Student: The target is the bacterial toxin RelG: MPPAYRVVSTSHFARDYRTLIKRNPQVIPLIEAMIEALRQDPYNRTKQHRIKKLKGLKVGEGQWRIALGDYRIRYDIVGREVVLYTCKLRREAYRR

The starting nanobody is: QVQLQESGGGLVQPGGSLRLSCAASGSGFSTAIVGWYRQAPGKQREPVAISENGYPPIYAEPVKGRFTISRDNAQNKVYLQMNSLKPEDTAVYYCWLYNQATGQNSWGQGTQVTVSS

Co-folded model of the target and the binder:
């Protein structure tokens, strides 16, 4: 059984997360579910997740995105680490 | 408002199987995100299997290949087929539903699964 990826947060992700939870703490299980998928398969090699690699971005800019419902997490993969970059409602992802 | 009722938990030997069922009452089930979480003694509740219609399920790594979530949108039911059970699967299993229109969770009361020889 291959080892899980280590998931780490950036300060940007932590701020996004606090904002979402303050508005609606009931999204916590959704965020936990997305993080669980990222521990296992951040490249989406099984093709079982709503994961896309975003074109035209570099490591450190959040090259990857996972979705569940209307929520999105952007992340990068560095070695065996998944670095969480943003956490936003889909509608709000356009309001950088 | 959605109410959830689990059934199917119990005591089983290692290597055995159980099927958990969850009946949802109320409206909005067919557009909801649904799933199963579990909590073992002294541990935080963790996701087990999550289903969003139109997409493959998400499974926790320890259960992948052994557990299968399914849903019956016509009957408002969610199932968890648990095969090749191990002692570390011992936990209270909770049915969970997230209503995407309201942003509200519903949780069942939990059903105990104990895997022991």
């Amino acid at each position: 059984m291959p080892p899980a990826y280590r998931v780490v947060s950036t300060s940007h992700f932590a701020r996004d997360y606090r904002t979402l939870i303050k508005r609606n703490p009931q999204v916590i299980p959704l965020i936990e579910a997305m993080i669980e998928a990222l521990r296992q398969d951040p490249y989406n090699r099984t093709k079982q997740h709503r994961i896309k690699k975003l074109k035209g971005l570099k490591v450190g800019e959040g090259q990857w995105r996972i979705a569940l419902g209307d929520y999105r997490i952007r992340y990068d993969i560095v070695g065996r680490e998944v670095v969480l970059y943003t956490c936003k409602l889909r509608r709000e992802a356009y309001r950088r | 408002q959605v109410q959830l009722q689990e059934s199917g938990g119990g005591l089983v030997q290692p290597g055995g199987s159980l099927r958990l069922s969850c009946a949802a009452s109320g409206s909005g089930f067919s557009t909801a995100i649904v799933g199963w979480y579990r909590q073992a003694p002294g541990k935080q509740r963790e996701p087990v299997a999550i289903s969003e219609n139109g997409y493959p399920p998400i499974y926790a790594e320890p259960v992948k290949g052994r557990f299968t979530i399914s849903r019956d949108n016509a009957q408002n039911k969610v199932y968890l087929q648990m095969n090749s059970l191990k002692p570390e699967d011992t936990a209270v299993y909770y049915c969970w539903l997230y209503n995407q229109a309201t942003g509200q969770n519903s949780w069942g009361q939990g059903t105990q699964v104990t895997v022991s020889s």

Tutor: All structures and binding changes here come from a model's predictions for each variant, not from measurements.

Student: Numbering sequentially along each chain, what about the binder mutations E52A and P56L? E52 forms a salt bridge with RelG's R50, touches L68 and hydrogen-bonds to G69's backbone; P56 rests against Q48.

Tutor: Predicted binding is far weaker, with no reliable placement. Alanine cannot make glutamate's polar bonds, a plausible cause, though P56L may contribute.

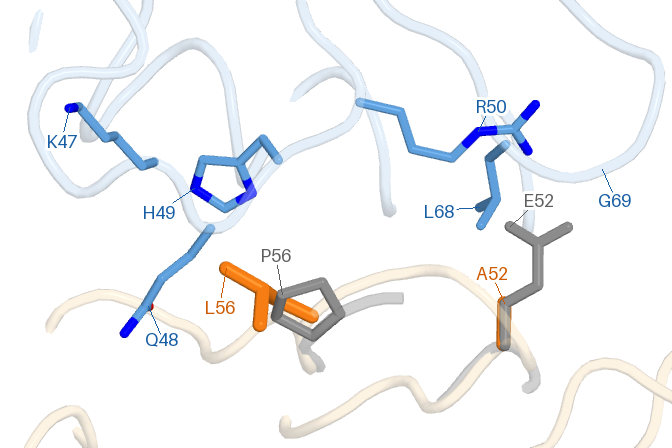
E52A and P56L on the earlier pose near Q48, R50 and G69, with old side chains gray, new ones orange and target residues blue. Each close-up shows one of several predicted models, with close polar atoms joined by dashes; the discussion ignores those that don't recur across predictions.

Student: And I33L with N105T? I33 touches the target's L30 and L68, and N105 hydrogen-bonds to Q26.

Tutor: This mutant scores below the starting design, which remains the incumbent. The binder sits differently, with L33 against RelG's I21 and T105 bonding to E32, suggesting the original fit is disturbed.

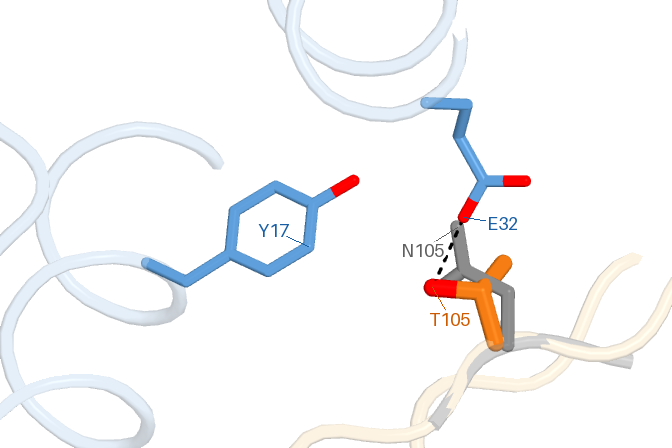
N105T near target Y17 and E32, with the old binder overlaid on the new pose.

Student: I50 lies against RelG's A33, and I58 against A37. What do I50V and I58K do?

Tutor: They weaken predicted binding sharply and leave the pose uncertain. Lysine's charge may suit this nonpolar surface poorly.

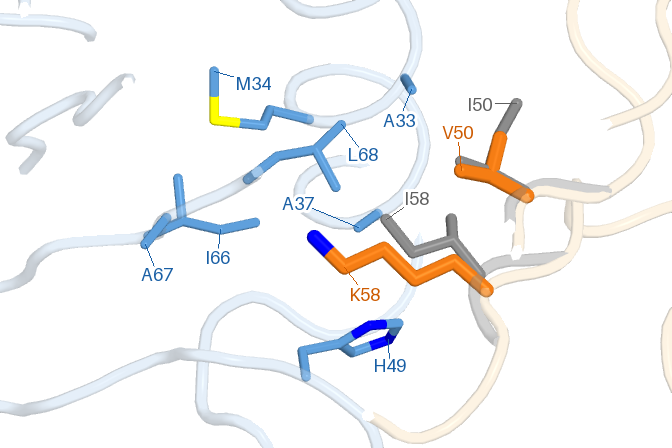
I50V and I58K on the earlier pose near target A33 and A37.

Student: Suppose Y98F, at a contact with RelG's L30, accompanies N105T, at the Q26 contact?

Tutor: Predicted binding is weaker. The binder shifts, putting F98 against the target's A14, Y17, R18 and I21, while T105 bonds to E32. Both shifted mutants share N105T, making it a suspect.

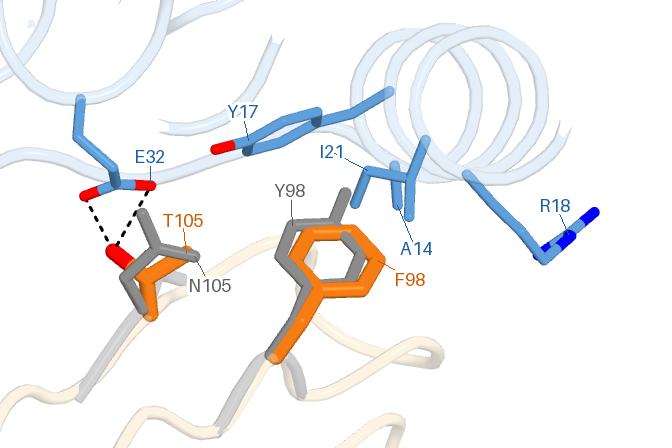
Y98F and N105T near target Y17, I21 and E32, with the old binder overlaid on the new pose.

Student: What about Y55G and Q104Y? Y55 leans on RelG's R50, and Q104 hydrogen-bonds to Q26.

Tutor: The pair scores far below the incumbent, without a dependable pose. Losing the ring against R50 or the amide beside Q26 could be responsible.

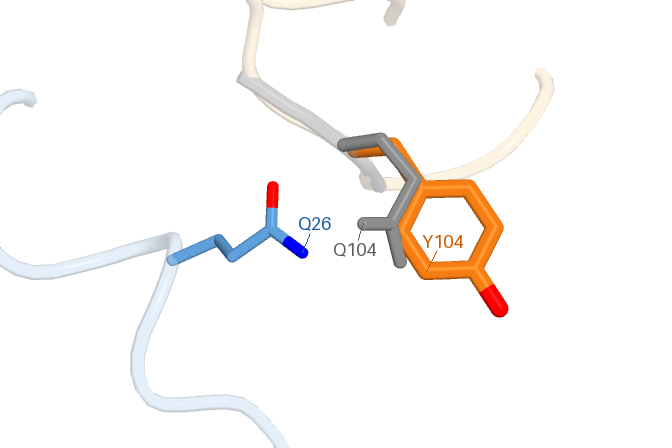
Q104Y beside target Q26.

Student: And I33L, against RelG's L30 and L68, with G103R, where glycine's backbone bonds to N24?

Tutor: Predicted binding weakens. Those contacts survive and others form, but the binder's I50, E52 and Y59 lose touch with the target's A33, L68 and Q40, respectively. Perhaps the interface tilts.

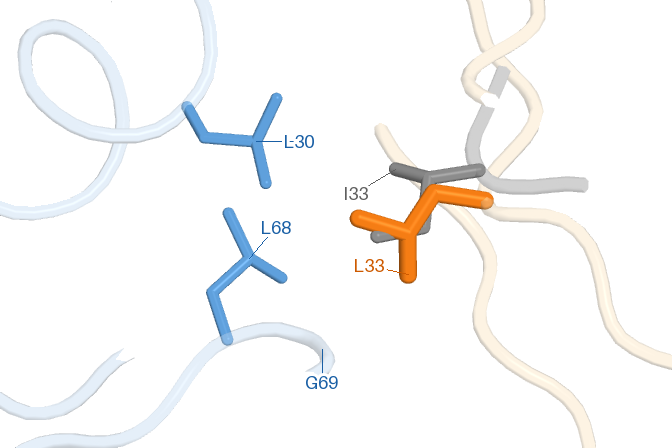
I33L among target L30, L68 and G69.

Student: How do E52R and I58V fare, changing the partners of RelG's R50 and A37?

Tutor: They score far below the incumbent, and placement becomes unreliable. Arginine would face another positive charge at R50, so repulsion is a likely contributor.

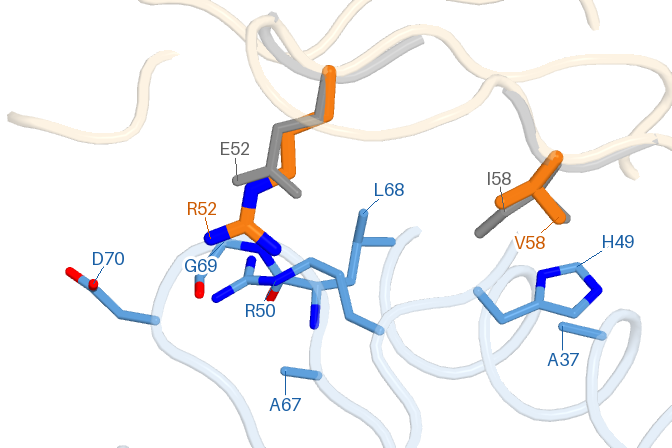
E52R and I58V on the earlier pose near target R50 and A37.

Student: What about G103R alone, at that backbone bond to RelG's N24?

Tutor: Predicted binding is stronger, making this the incumbent. R103 keeps the bond and reaches the target's L89, probably adding useful packing. That implicates I33L in the earlier pairing: even leucine's different branching seems to matter.

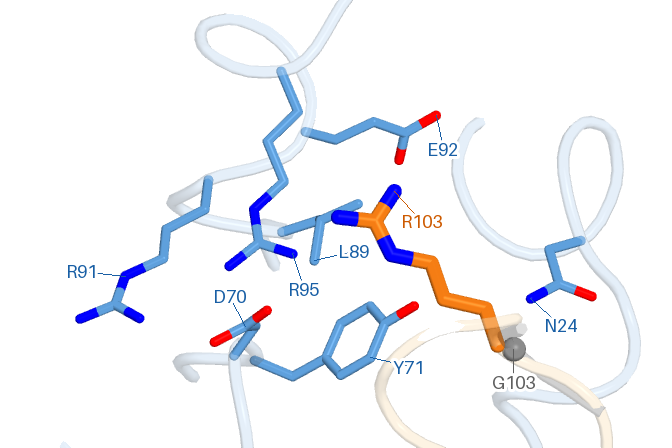
G103R near target N24, D70 and L89.

Student: W96 covers RelG's P29 and L30. What happens with W96I?

Tutor: It scores below the incumbent. I96 touches only P29, the binder's P47 loses the target's E32 and A33, and R103 approaches RelG's like-charged R91. Uncompensated loss of packing may explain it.

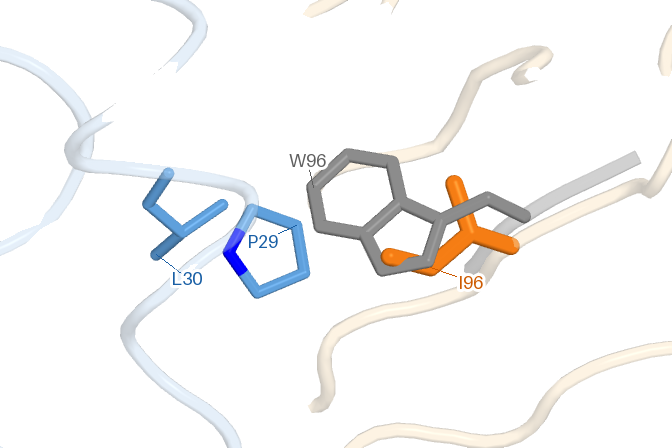
W96I beside target P29 and L30.

Student: And W96V with Y98F, where both old rings touch RelG's L30?

Tutor: Predicted binding strengthens, and both mutations join the incumbent. V96 makes no consistent target contact, but F98 covers P29 and L30, and the binder's I58 reaches L68. Phenylalanine, lacking tyrosine's hydroxyl, may take over this nonpolar patch, though neither mutation is isolated.

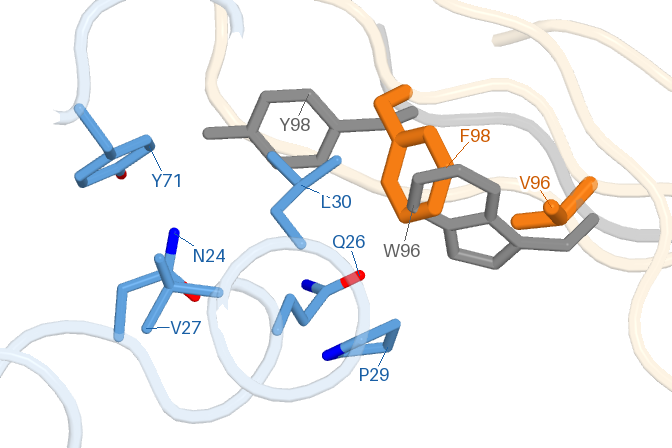
W96V and Y98F near target P29 and L30.

Student: What of Y55S and N105I, at the contacts with RelG's R50 and Q26?

Tutor: The mutant scores below the incumbent. S55 still touches R50, and I105 keeps its backbone bond to Q26 while reaching P29. Asparagine's side-chain bond disappears, as does I58's contact with the target's L68; either might matter.

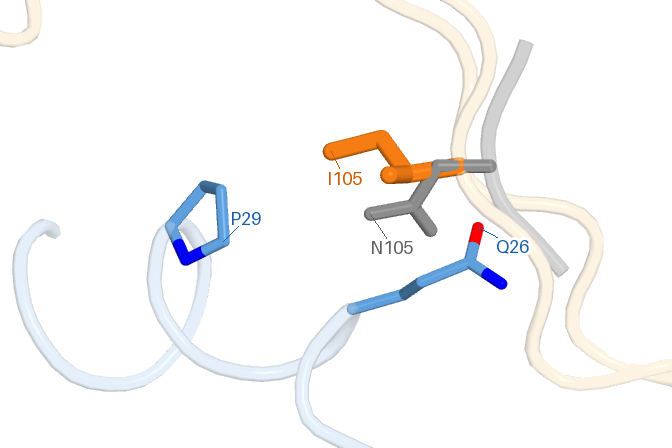
N105I near target Q26 and P29.

Student: And I58K alone, where isoleucine now meets RelG's L68?

Tutor: Predicted binding is much weaker, with no trustworthy pose. This mutation suffices by itself, probably because burying a charge against leucine is costly.

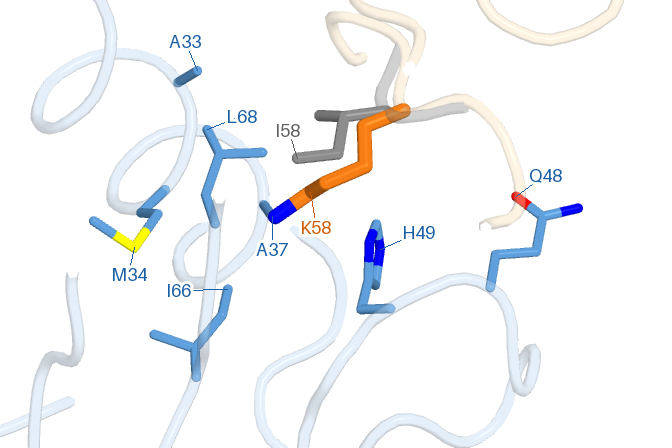
I58K on the earlier pose near target A37 and L68.

Student: How about N105W, replacing the asparagine bonded to RelG's Q26?

Tutor: It falls far below the incumbent and cannot be placed reliably. Tryptophan may be too bulky here.

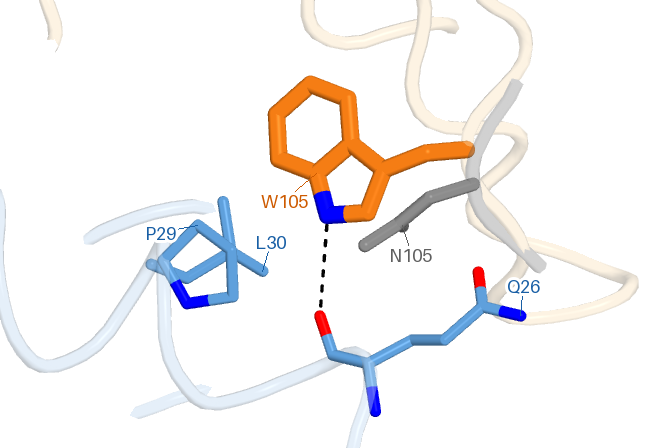
N105W near target Q26, P29 and L30.

Student: R103 now pairs with RelG's D70, besides contacting N24 and L89, and N105 holds Q26. What do R103G and N105G do?

Tutor: Predicted binding drops steeply. Both backbone bonds persist, but the side-chain contacts vanish, along with Q104's bond to Q26. Two glycines may also leave the CDR3 loop too flexible.

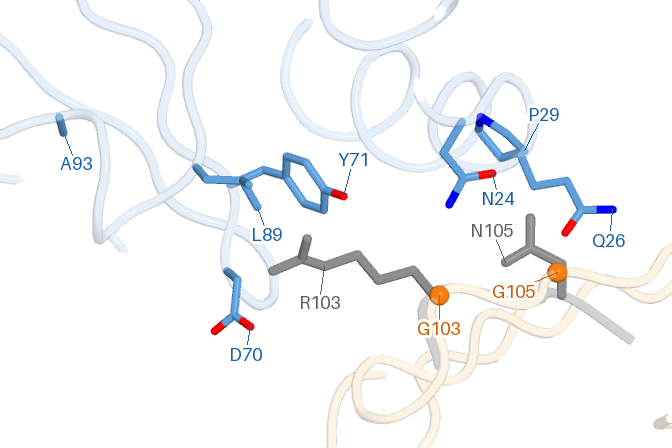
R103G and N105G near target N24, Q26, D70 and L89.

Student: What about I33K and F98V? I33 meets RelG's L30 and L68; F98 meets P29 and L30.

Tutor: This mutant scores far below the incumbent, its pose unresolved. Adding a charge and removing a ring probably both disrupt packing around L30.

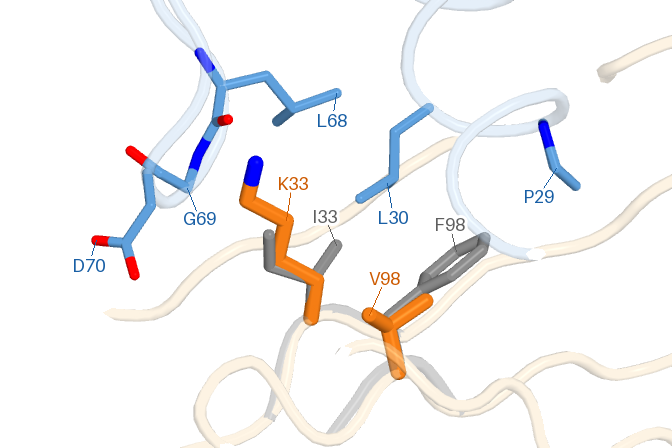
I33K and F98V on the earlier pose near target P29, L30 and L68.

Student: And I50L, against RelG's A33 and L68, with F98W, against P29 and L30?

Tutor: Predicted binding is far weaker. L50 only grazes its partners, while W98 leaves P29 and contacts the target's Q26, V27, L30 and Y71. Both remain hydrophobic, so shape seems to matter.

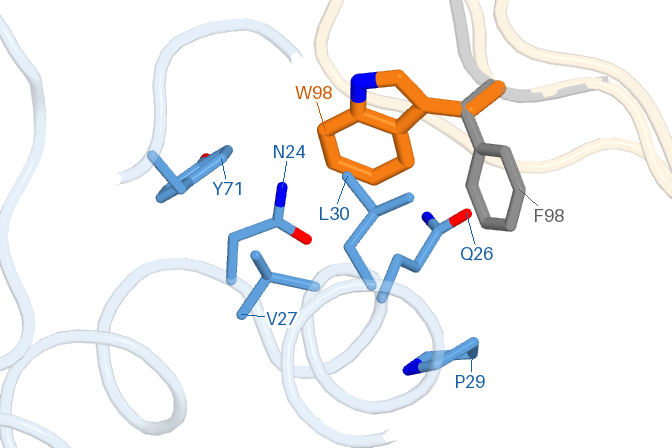
F98W near target Q26, V27, L30 and Y71.

Student: What happens with Y55E and R103Q? Y55 touches RelG's R50, and R103 engages N24, D70 and L89.

Tutor: They score far below the incumbent, with no convincing placement. Glutamine cannot keep the D70 salt bridge, and any attraction between glutamate and R50 apparently fails to compensate.

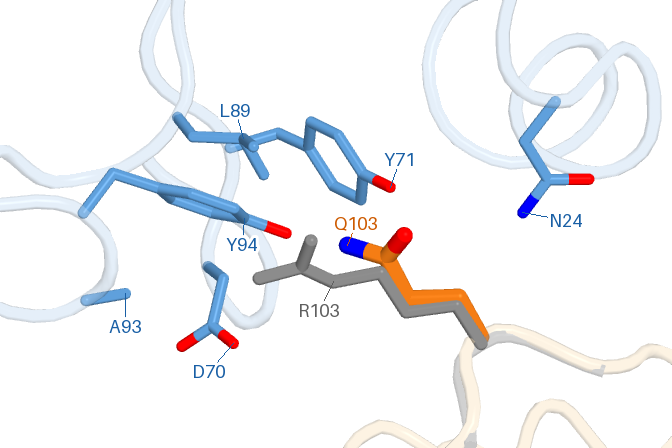
R103Q on the earlier pose near target N24, D70 and L89.

Student: And P56N with N105D? P56 rests on RelG's Q48, and N105 bonds to Q26.

Tutor: Predicted binding is stronger, so both are kept. N56 adds a hydrogen bond to Q48. D105 merely touches Q26, which now bonds to the binder's N99 backbone and Q100, and to Q104's backbone instead of its side chain. R103 bonds to RelG's N24 through its side chain. The rearranged network may explain the gain, but neither mutation earns sole credit.

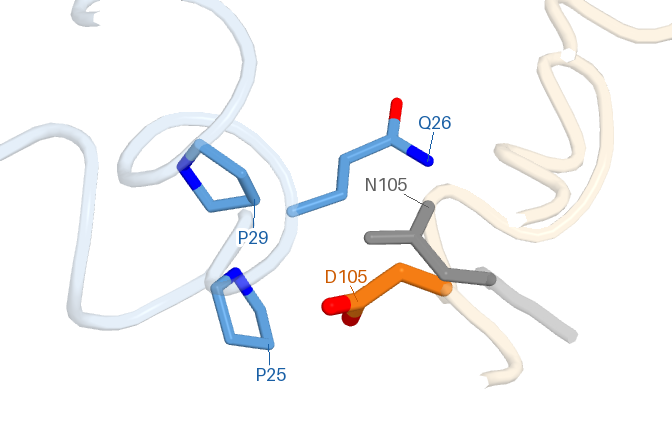
N105D near target P25, Q26 and P29.

Student: Which design comes out best overall?

Tutor: That mutant, carrying P56N, W96V, Y98F, G103R and N105D. It scores far above the start, with a confidently predicted interface: QVQLQESGGGLVQPGGSLRLSCAASGSGFSTAIVGWYRQAPGKQREPVAISENGYNPIYAEPVKGRFTISRDNAQNKVYLQMNSLKPEDTAVYYCVLFNQATRQDSWGQGTQVTVSS

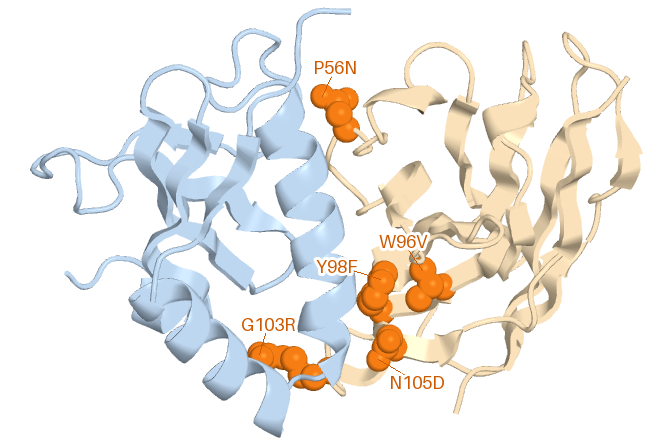
The final complex, with RelG pale blue, the binder pale orange and mutated side chains as orange spheres.

Student: So what does RelG want from a binder?

Tutor: The predictions favor closely fitted nonpolar side chains over its P29, L30, A33, A37 and L68: binder isoleucines at 33, 50 and 58, and phenylalanine at 98 paired with valine at 96. The framework's Y37 and W107 also touch P29, though neither is varied.

Around that core, they favor complementary charges and hydrogen bonds: E52 and aromatic Y55 against RelG's R50, R103 against its D70 and L89, and N56 at Q48 together with a small, polar D105 beside Q26.

They disfavor lysine in the core and tryptophan at 105. Judging from paired mutations, they also discourage leucine at 33 or 50, threonine at 105, and removing the charge at 52 or 103.